# Substitutions in an antibody Fv designed against a bacterial multi-ubiquitin domain-containing protein

Target sequence: MNDHKITILINQTPYHFEQDTLSPQNFRDAVHAPGEYEVWQILKSPDPEGQLPKDDLQVTSEVLIKSGQHYRVVPPGTFGGTDGV

Starting Fv: VH: DVQLQESGPGLVKPSQSLSLTCSVTGYLLYAGYFWNWIRQFPGNKLEWMGYILQEDDIDYNPSLKNRVSITRDTSKNQFFLKLNSVTAEDTARYYCTRQEDNAMYWGQGTLVTVSA VL: DIVMTQSQKFMSTSVGDRVSITCKASQNLHNSLAWYQQKPGQSPKLLIYSVSNRYTGVPDRFTGSGSGTDFTLTINNMKSEDLADYFCQQSLYVRLTFGAGTKLELK

Here is the predicted structure of the unmutated complex.
């Protein structure tokens, strides 16, 4: 049964899913966050010489997930279009 | 740069246990990456054996059930493989890896032969 | 288990050829498919992640395509250094599975 486990990190804690799609509310529910919290995917550039660090991507609709992805669920305004240093 | 190095005995007798160490340099064993053991048989077939993400997040290939355990010692920046009750079919090159969502870093691999 | 099938174990090719290696998954992976190259005596090296994205330093003659269950690695203008084993790997689920590999050989 566990061969369909997808493991992602939300706020640096591992969470396990058997579904491959999550809504923003699914992320909030996983960490018991209020509905006004924002969901962000933490993206890392594969070419650090060629780009600024890529901006994290806000999750505003259903997304496909895969094992090893990192997300943050944070109060509104924490990610104001720039990544905190 | 992260580097992984496998070490341990290259020859193990049948019915005994195989124990390997992965020494990690250039990066700390921090939560957020999967630390895997993967073996490659003669004939090149690759088999994922299991991972440790953190002490309470460990998983194993069901085909190895009850024979395999993976642990870590963060003070030494190492993680370990133990495979019990080995047979000649466990002869393989054993790799440790660090996996993230879009990349995997492999050690050089260490050959383990199971022979009387 | 998620079974990854590479139906050709060996492929004969020549320098300059276009070579296509196929991989079929037992279920929908969406785009969570990676390709690795392995030369004798070396560890596998990542070529392609998420079906079609070349990893850093991988020449643009390597391209990946496909979706869902059917995936292809294509080498354009085959070079002698491309003679190697090639493996597909699903990365959707935490329990990793690999194809059995395809070995490129000279004709």
């Amino acid at each position: 049964m566990n061969d369909h486990k997808i493991t992602i990190l939300i706020n640096q804690t591992p969470y396990h899913f058997e579904q491959d799609t999550l809504s923003p509310q699914n992320f909030r529910d996983a960490v018991h966050a209020p509905g006004e919290y924002e969901v962000w995917q933490i993206l890392k550039s594969p070419d650090p010489e060629g780009q600024l660090p890529k901006d994290d991507l806000q999750v505003t609709s259903e997304v496909l997930i895969k094992s090893g992805q990192h997300y943050r669920v944070v109060p509104p305004g924490t990610f104001g279009g720039t990544d905190g240093v | 740069d992260v580097q992984l190095q496998e070490s341990g005995p290259g020859l193990v007798k049948p019915s005994q246990s195989l124990s390997l160490t992965c020494s990690v340099t250039g990066y700390l064993l921090y939560a957020g990456y999967f630390w895997n053991w993967i073996r490659q048989f003669p004939g090149n077939k690759l088999e994922w054996m299991g991972y440790i993400l953190q002490e309470d997040d460990i998983d194993y290939n069901p085909s190895l059930k009850n024979r395999v355990s993976i642990t870590r010692d963060t003070s030494k920046n190492q993680f370990f493989l133990k495979l019990n009750s080995v047979t000649a079919e466990d002869t393989a090159r054993y790799y440790c890896t660090r996996q993230e969502d879009n990349a995997m870093y492999w050690g050089q691999g260490t050959l383990v032969t199971v022979s009387a | 288990d998620i079974v990854m099938t590479q139906s050709q174990k060996f492929m004969s090719t020549s320098v300059g050829d276009r070579v296509s290696i196929t991989c079929k998954a037992s279920q929908n992976l969406h785009n969570s498919l990676a390709w690795y190259q392995q030369k004798p005596g070396q560890s596998p090296k990542l070529l392609i992640y998420s079906v079609s994205n070349r990893y850093t330093g991988v020449p643009d003659r390597f391209t990946g395509s496909g979706s869902g269950t059917d995936f292809t690695l294509t080498i354009n203008n085959m070079k002698s250094e491309d003679l190697a084993d090639y493996f597909c790997q699903q990365s959707l689920y935490v329990r990793l599975t690999f194809g059995a590999g395809t070995k490129l050989e000279l004709k």

The site on the target, a bacterial multi-ubiquitin domain-containing protein, comprised the segment Asp3–Thr7, a strand bearing Pro14 and His16, the stretch Leu64–His70 and a few neighbouring residues. Light CDR3 lay against target Lys5, Ile6 and Ser67, while the heavy loops reached from target Pro14 to His70.

Numbering is sequential along each chain rather than by an antibody scheme. Binder residues are marked heavy or light, and unmarked residues belong to the target. All structures and binding changes were computed, not measured. Each mutant was made from, and compared with, the best design so far.

## 1. Heavy F34Q and light L92F

Heavy F34Q replaced a ring resting on target Thr7 and Gly68, and light L92F replaced a leucine lying against Ile6 and Lys66. Predicted binding was far weaker, and the starting design was retained. The mutant could not be placed reliably on the target, and the effects of the two substitutions could not be separated.

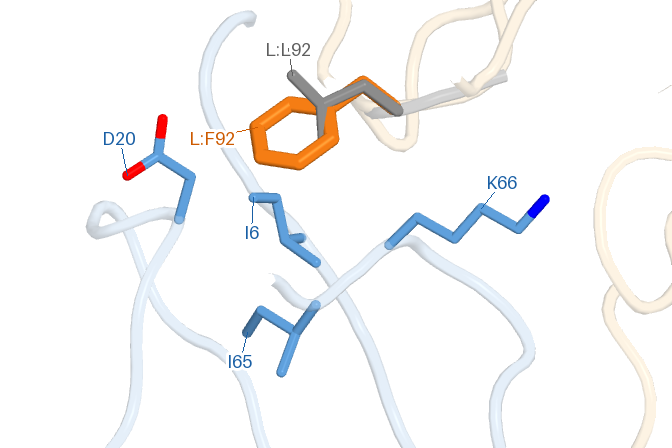
Light L92F overlaid on the earlier design's pose, with the old side chain in gray, the new in orange, and target Ile6, Asp20, Ile65 and Lys66 in blue. Only one of the repeated predictions is pictured each time, with dashes for its possible hydrogen bonds; a bond that most other predictions lack is treated as absent in the text.

## 2. Light Y93K

Light Y93K exchanged a tyrosine spanning target His4, Lys5 and Ile6 for lysine. The modelled interface deteriorated sharply, and the substitution was discarded. The lysine touched only His4 and Ile6, and the salt bridge from heavy Asp59 to Lys5 disappeared. A flexible cation probably covered this segment less well than a ring and may have repelled Lys5.

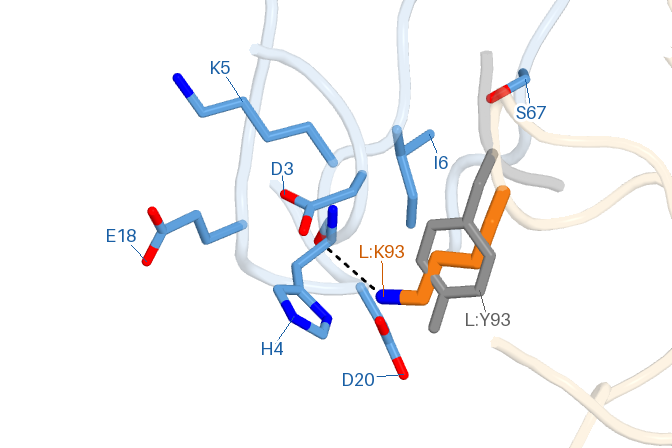
Light Y93K beside target His4, Lys5 and Ile6.

## 3. Light L92V

Light L92V shortened the side chain that contacted target Ile6 and Lys66, at a residue whose backbone hydrogen-bonded to Ser67. This was expected to reduce affinity greatly and was not kept. No dependable binding geometry emerged. Valine, which branches next to the backbone, may have been unable to fill the space occupied by leucine.

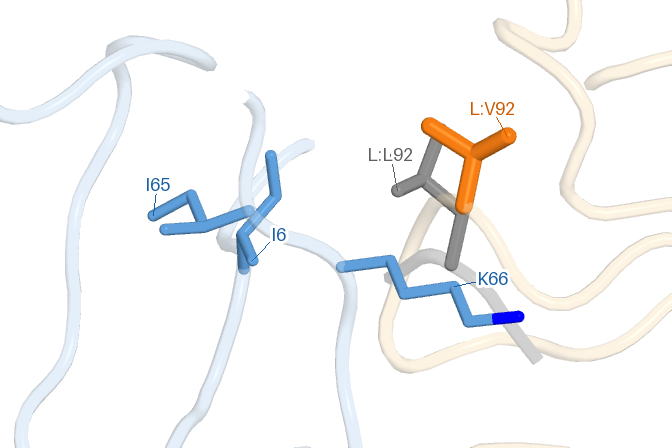
Light L92V with target Ile6, Ile65 and Lys66.

## 4. Heavy Y30Q

Heavy Y30Q altered a CDR1 tyrosine that made no consistent contact with the target. Predicted binding was essentially unchanged, and the tyrosine stayed. Glutamine formed no lasting contact either, suggesting that the position lay outside the working interface.

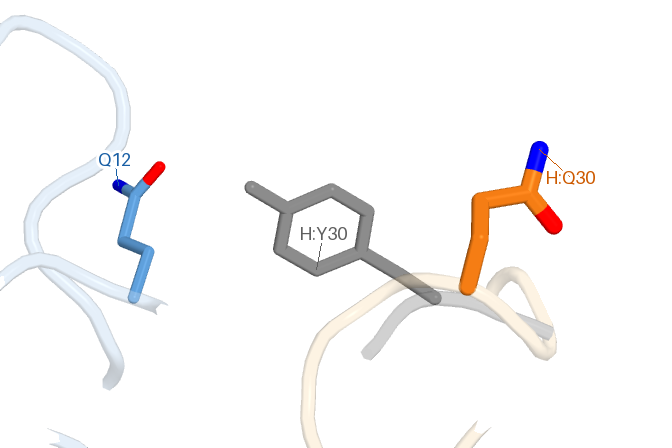
Heavy Y30Q with target Gln12.

## 5. Light V94H

Light V94H replaced a valine that leaned on target Lys5 and made backbone hydrogen bonds to Lys5 and Ser67. The modelled interface improved, and this mutant became the best design so far. Histidine preserved both backbone bonds while its side chain met Thr7 and hydrogen-bonded to it. That polar contact apparently outweighed the loss of the salt bridge between heavy Asp59 and Lys5.

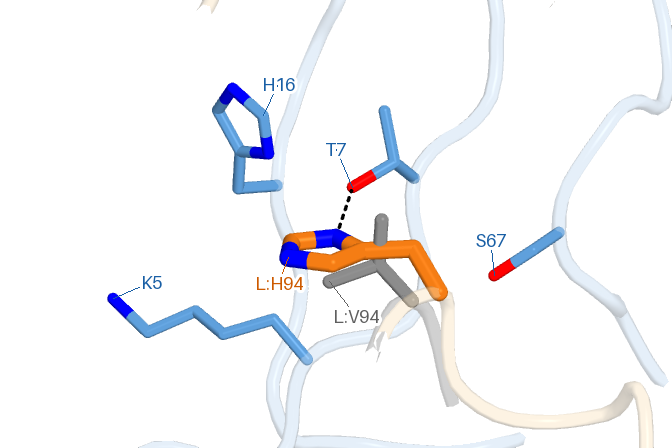
Light V94H among target Lys5, Thr7, His16 and Ser67.

## 6. Heavy A31Y and D101Y

Heavy A31Y enlarged a residue with no regular target partner. Heavy D101Y replaced an aspartate that touched Gly68 and Gln69 and shared a backbone hydrogen bond with Lys66. The pair was predicted to impair binding and was dropped. Heavy Tyr31 only grazed Gln12, while heavy Tyr101 extended to Leu43 and Lys66. Heavy Asn102 lost its hydrogen bond to Lys66, possibly through crowding, although neither substitution was tested alone.

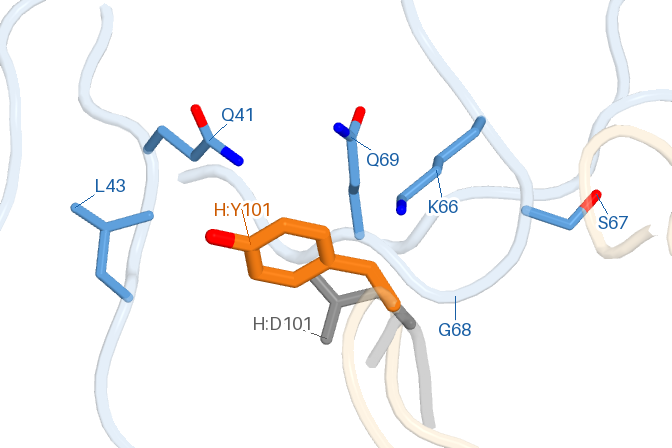
Heavy D101Y with target Leu43, Lys66, Gly68 and Gln69.

## 7. Light S32T

Light S32T added a methyl group to a serine adjoining target Lys66. Predicted binding was weaker, so serine was retained. Threonine still touched Lys66, but the backbone hydrogen bond between heavy Asp101 and that lysine was lost. The extra bulk may have disturbed how Lys66 sat between the two chains.

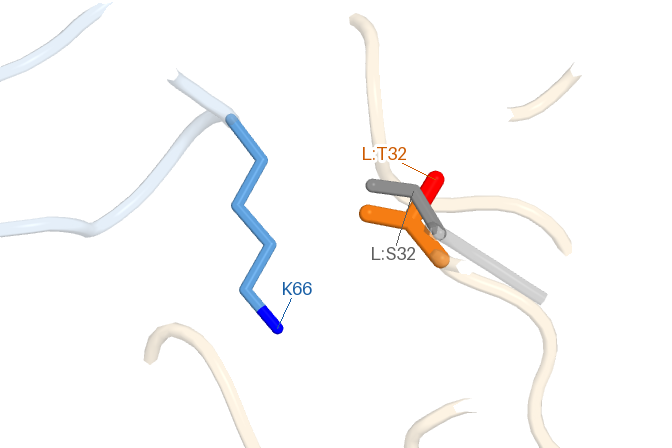
Light S32T next to target Lys66.

## 8. Light Y93K

Light Y93K again removed the ring covering target His4, Lys5 and Ile6, now with light His94 alongside. The substitution was expected to reduce affinity and was set aside. Lysine reached all three residues and hydrogen-bonded to the His4 backbone, but light Asp1 lost its bond to His4 and light Ile2 no longer touched it. Losses in both backgrounds suggested a preference for the aromatic ring.

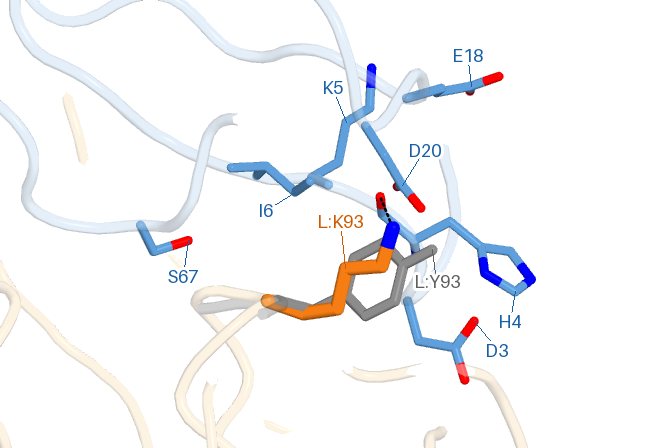
Light Y93K with target Asp3, His4, Lys5 and Ile6.

## 9. Light L92I

Light L92I swapped the leucine against target Ile6 and Lys66 for its isomer. The modelled interface deteriorated, and leucine remained. Isoleucine kept the same partners, including the backbone bonds to Ser67, so its contacts did not explain the result. Taken with light L92V, the outcome suggested that β-branched side chains fitted poorly here.

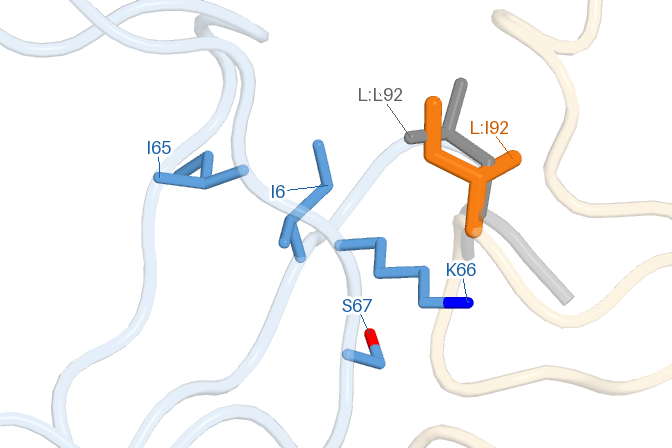
Light L92I with target Ile6, Ile65, Lys66 and Ser67.

## 10. Heavy F34D

Heavy F34D put a carboxylate in place of the ring lying over target Thr7, Ser67 and Gly68. It was predicted to impair binding severely and was rejected. The complex had no well-defined arrangement. Glycine leaves the backbone exposed for a flat ring to cover, whereas a short, charged side chain would probably cover little and be costly to bury.

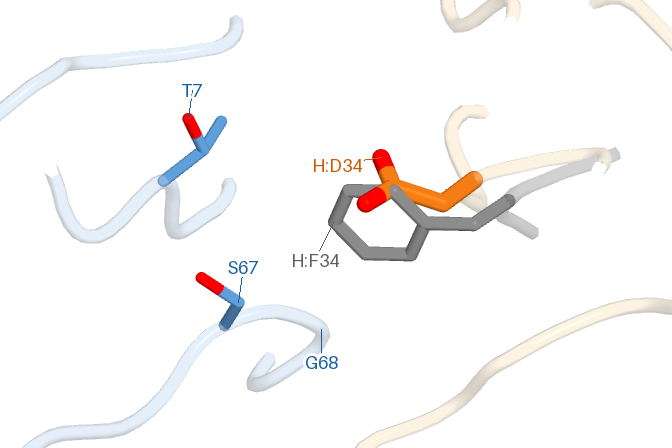
Heavy F34D with target Thr7, Ser67 and Gly68.

## 11. Heavy N102K and light Y93T

Heavy N102K replaced a hydrogen-bond partner of target Lys66, and light Y93T shortened the residue spanning His4 to Ile6. Predicted binding was weaker, and neither was carried forward. Heavy Lys102 merely brushed Leu43, light Thr93 did not reach Ile6, and Lys66 lost its bonds to both heavy position 102 and light Ser50. Positive charge near Lys66 and reduced packing could each have contributed.

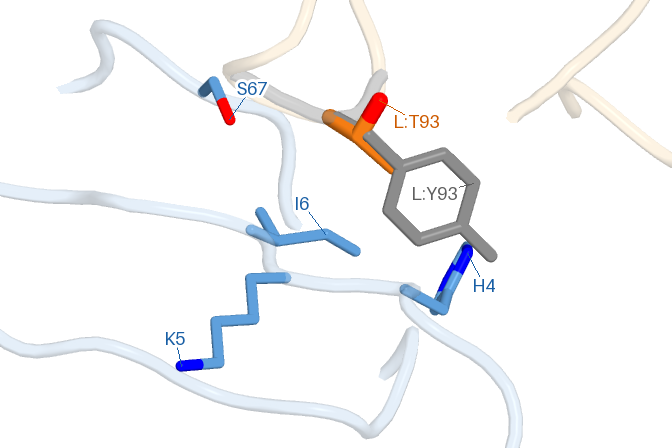
Light Y93T with target His4, Lys5, Ile6 and Ser67.

## 12. Heavy D101Q

Heavy D101Q neutralized the CDR3 residue that contacted target Lys66, Gly68 and Gln69. Expected affinity stayed about the same, and aspartate was kept. Glutamine gave up the backbone bond with Lys66 but hydrogen-bonded to the backbones of Ile42 and His70, apparently an even exchange.

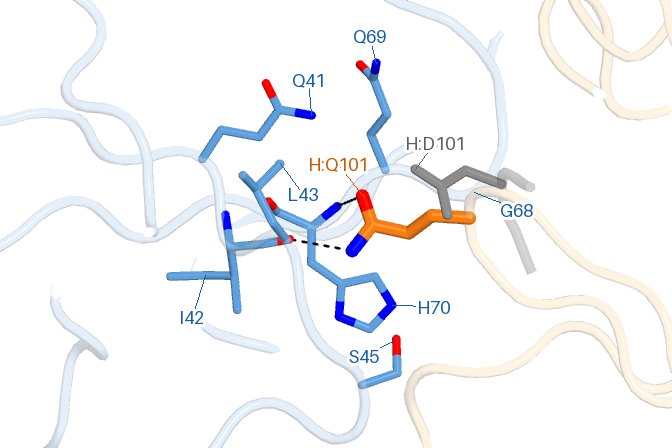
Heavy D101Q with target Ile42, Gly68, Gln69 and His70.

## 13. Light H94N and R95P

Light H94N replaced the histidine bonded to target Thr7, and light R95P removed an arginine paired with Asp3. The modelled interface deteriorated drastically, and both were discarded. The mutant's position was too uncertain for contacts to be assigned. Proline may have distorted the loop backbone that engaged Lys5 and Ser67, but its effect was not isolated from that of asparagine.

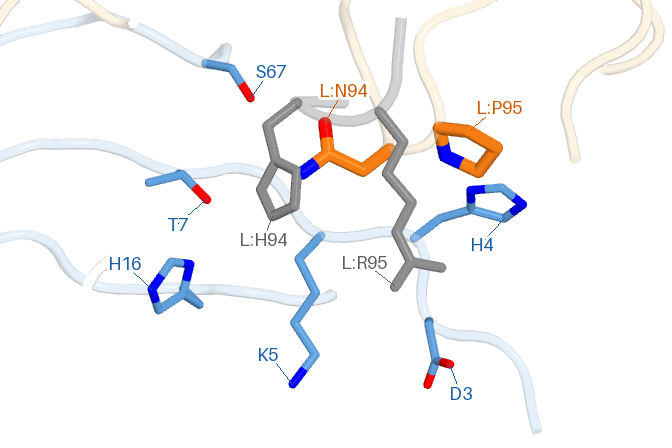
Light H94N and R95P overlaid on the earlier design's pose, with target Asp3, Lys5, Thr7 and Ser67.

## 14. Heavy N102F and light L92I

Heavy N102F removed the amide bonded to target Lys66, while light L92I reshaped the side chain against Ile6 and Lys66. Together they were expected to reduce affinity, and neither was adopted. The Fv shifted on the target, leaving heavy Phe102 in marginal contact with Lys44 and Lys66. Light Ile92 no longer touched Lys66, which bonded to light Ser91 instead of light Ser50. Since light L92I was unfavorable alone, the phenylalanine's contribution remained unclear.

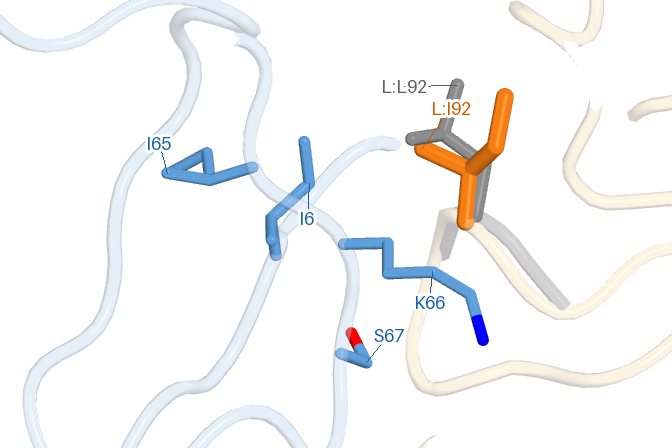
Light L92I beside target Ile6, Ile65, Lys66 and Ser67.

## 15. Heavy Y33F and light S91D

Heavy Y33F removed the hydroxyl from a ring touching target Pro46, and light S91D replaced a serine that scarcely reached Lys66 and Ser67. Predicted binding was stronger, and both substitutions joined light His94 in the best design so far. Light Asp91 formed a salt bridge with Lys66 and a backbone hydrogen bond with Ser67, and heavy Asp101 also paired with Lys66. Heavy Phe33 made no persistent contact. Charge pairing was a plausible cause, although neither substitution was examined separately.

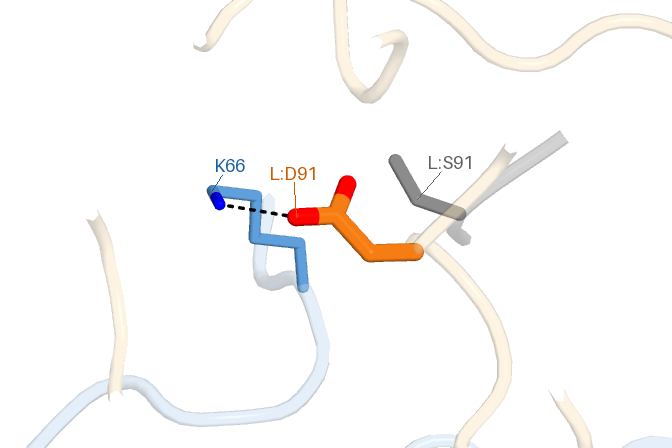
Light S91D with target Lys66.

## 16. Light L92E

Light L92E introduced an acid where leucine met target Ile6 and Lys66. It was predicted to impair binding greatly and was not retained. No reliable placement was obtained. Despite the nearby lysine, this position probably required nonpolar packing against Ile6 and the hydrocarbon portion of Lys66.

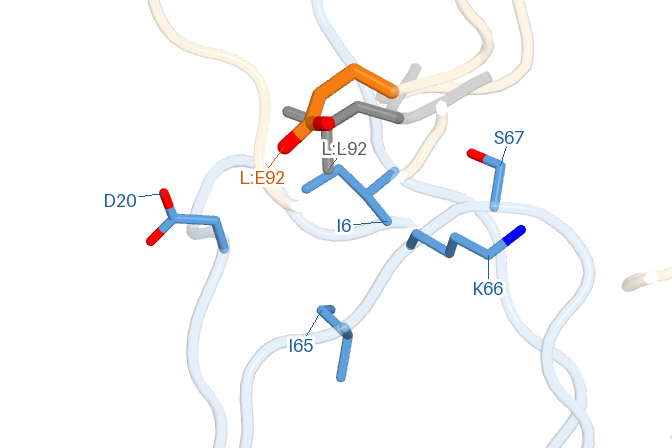
Light L92E overlaid on the earlier design's pose, with target Ile6, Asp20, Ile65 and Lys66.

## 17. Heavy D57Y and light R95K

Heavy D57Y replaced an aspartate that touched target Pro14 and hydrogen-bonded to His16, and light R95K altered the salt-bridge partner of Asp3. Predicted binding was much weaker, and the pair was dropped. The Fv adopted no trustworthy orientation. Because lysine conserved the charge, the bulky tyrosine seemed the likelier cause, but this mutant could not establish that.

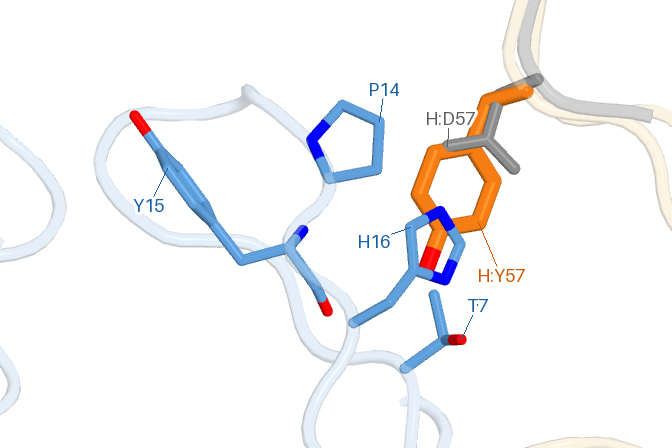
Heavy D57Y overlaid on the earlier design's pose, with target Thr7, Pro14, Tyr15 and His16.

## 18. Light H94D

Light H94D replaced the histidine that lay against target Lys5 and Thr7 and hydrogen-bonded to the latter. The substitution was expected to enhance affinity and was kept. Aspartate preserved the backbone bond to Lys5, added a salt bridge to it, and hydrogen-bonded to Ser67 and to both the side chain and backbone of Thr7. Heavy Tyr51 and heavy Asp59 also engaged Lys5. This network probably outweighed the loss of two backbone bonds from neighbouring light residues to Ser67.

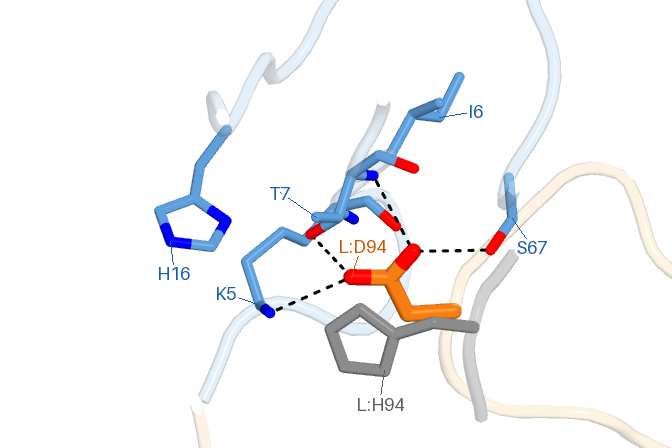
Light H94D among target Lys5, Ile6, Thr7 and Ser67.

## Final design and target preferences

Best design overall: VH: DVQLQESGPGLVKPSQSLSLTCSVTGYLLYAGFFWNWIRQFPGNKLEWMGYILQEDDIDYNPSLKNRVSITRDTSKNQFFLKLNSVTAEDTARYYCTRQEDNAMYWGQGTLVTVSA VL: DIVMTQSQKFMSTSVGDRVSITCKASQNLHNSLAWYQQKPGQSPKLLIYSVSNRYTGVPDRFTGSGSGTDFTLTINNMKSEDLADYFCQQDLYDRLTFGAGTKLELK

This Fv carried heavy Y33F, light S91D and light V94D, and its predicted binding was far stronger than that of the starting design. The interface was modelled with confidence, with heavy Phe33 now resting on target Pro46.

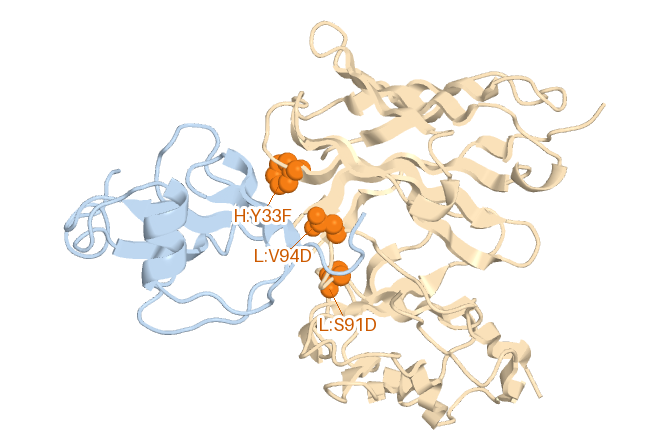
The final complex, with the target in pale blue, the binder in pale orange and the side chains that differ from the start as orange spheres.

The predictions favored short acidic side chains directed at the two target lysines. Light Asp94 and heavy Asp59 paired with Lys5, while light Asp91, supported by the amide of heavy Asn102, engaged Lys66. At light position 94, side chains that hydrogen-bonded to Thr7 outperformed valine.

Around these polar contacts, the models favored closely fitted packing: leucine at light 92 against Ile6 and Lys66, tyrosine at light 93 along His4 and Ile6, and phenylalanine at heavy 34 over Thr7 and Gly68. Backbone bonds from light CDR3 to Lys5 and Ser67 persisted in every retained design. Heavy positions 30 and 101 tolerated glutamine without benefit.

The predictions argued against charge at the three packing positions, β-branching at light 92 and threonine at light 32. Heavy Asp57, heavy Asn102 and light Arg95 also appeared worth preserving, although that evidence came only from double mutants.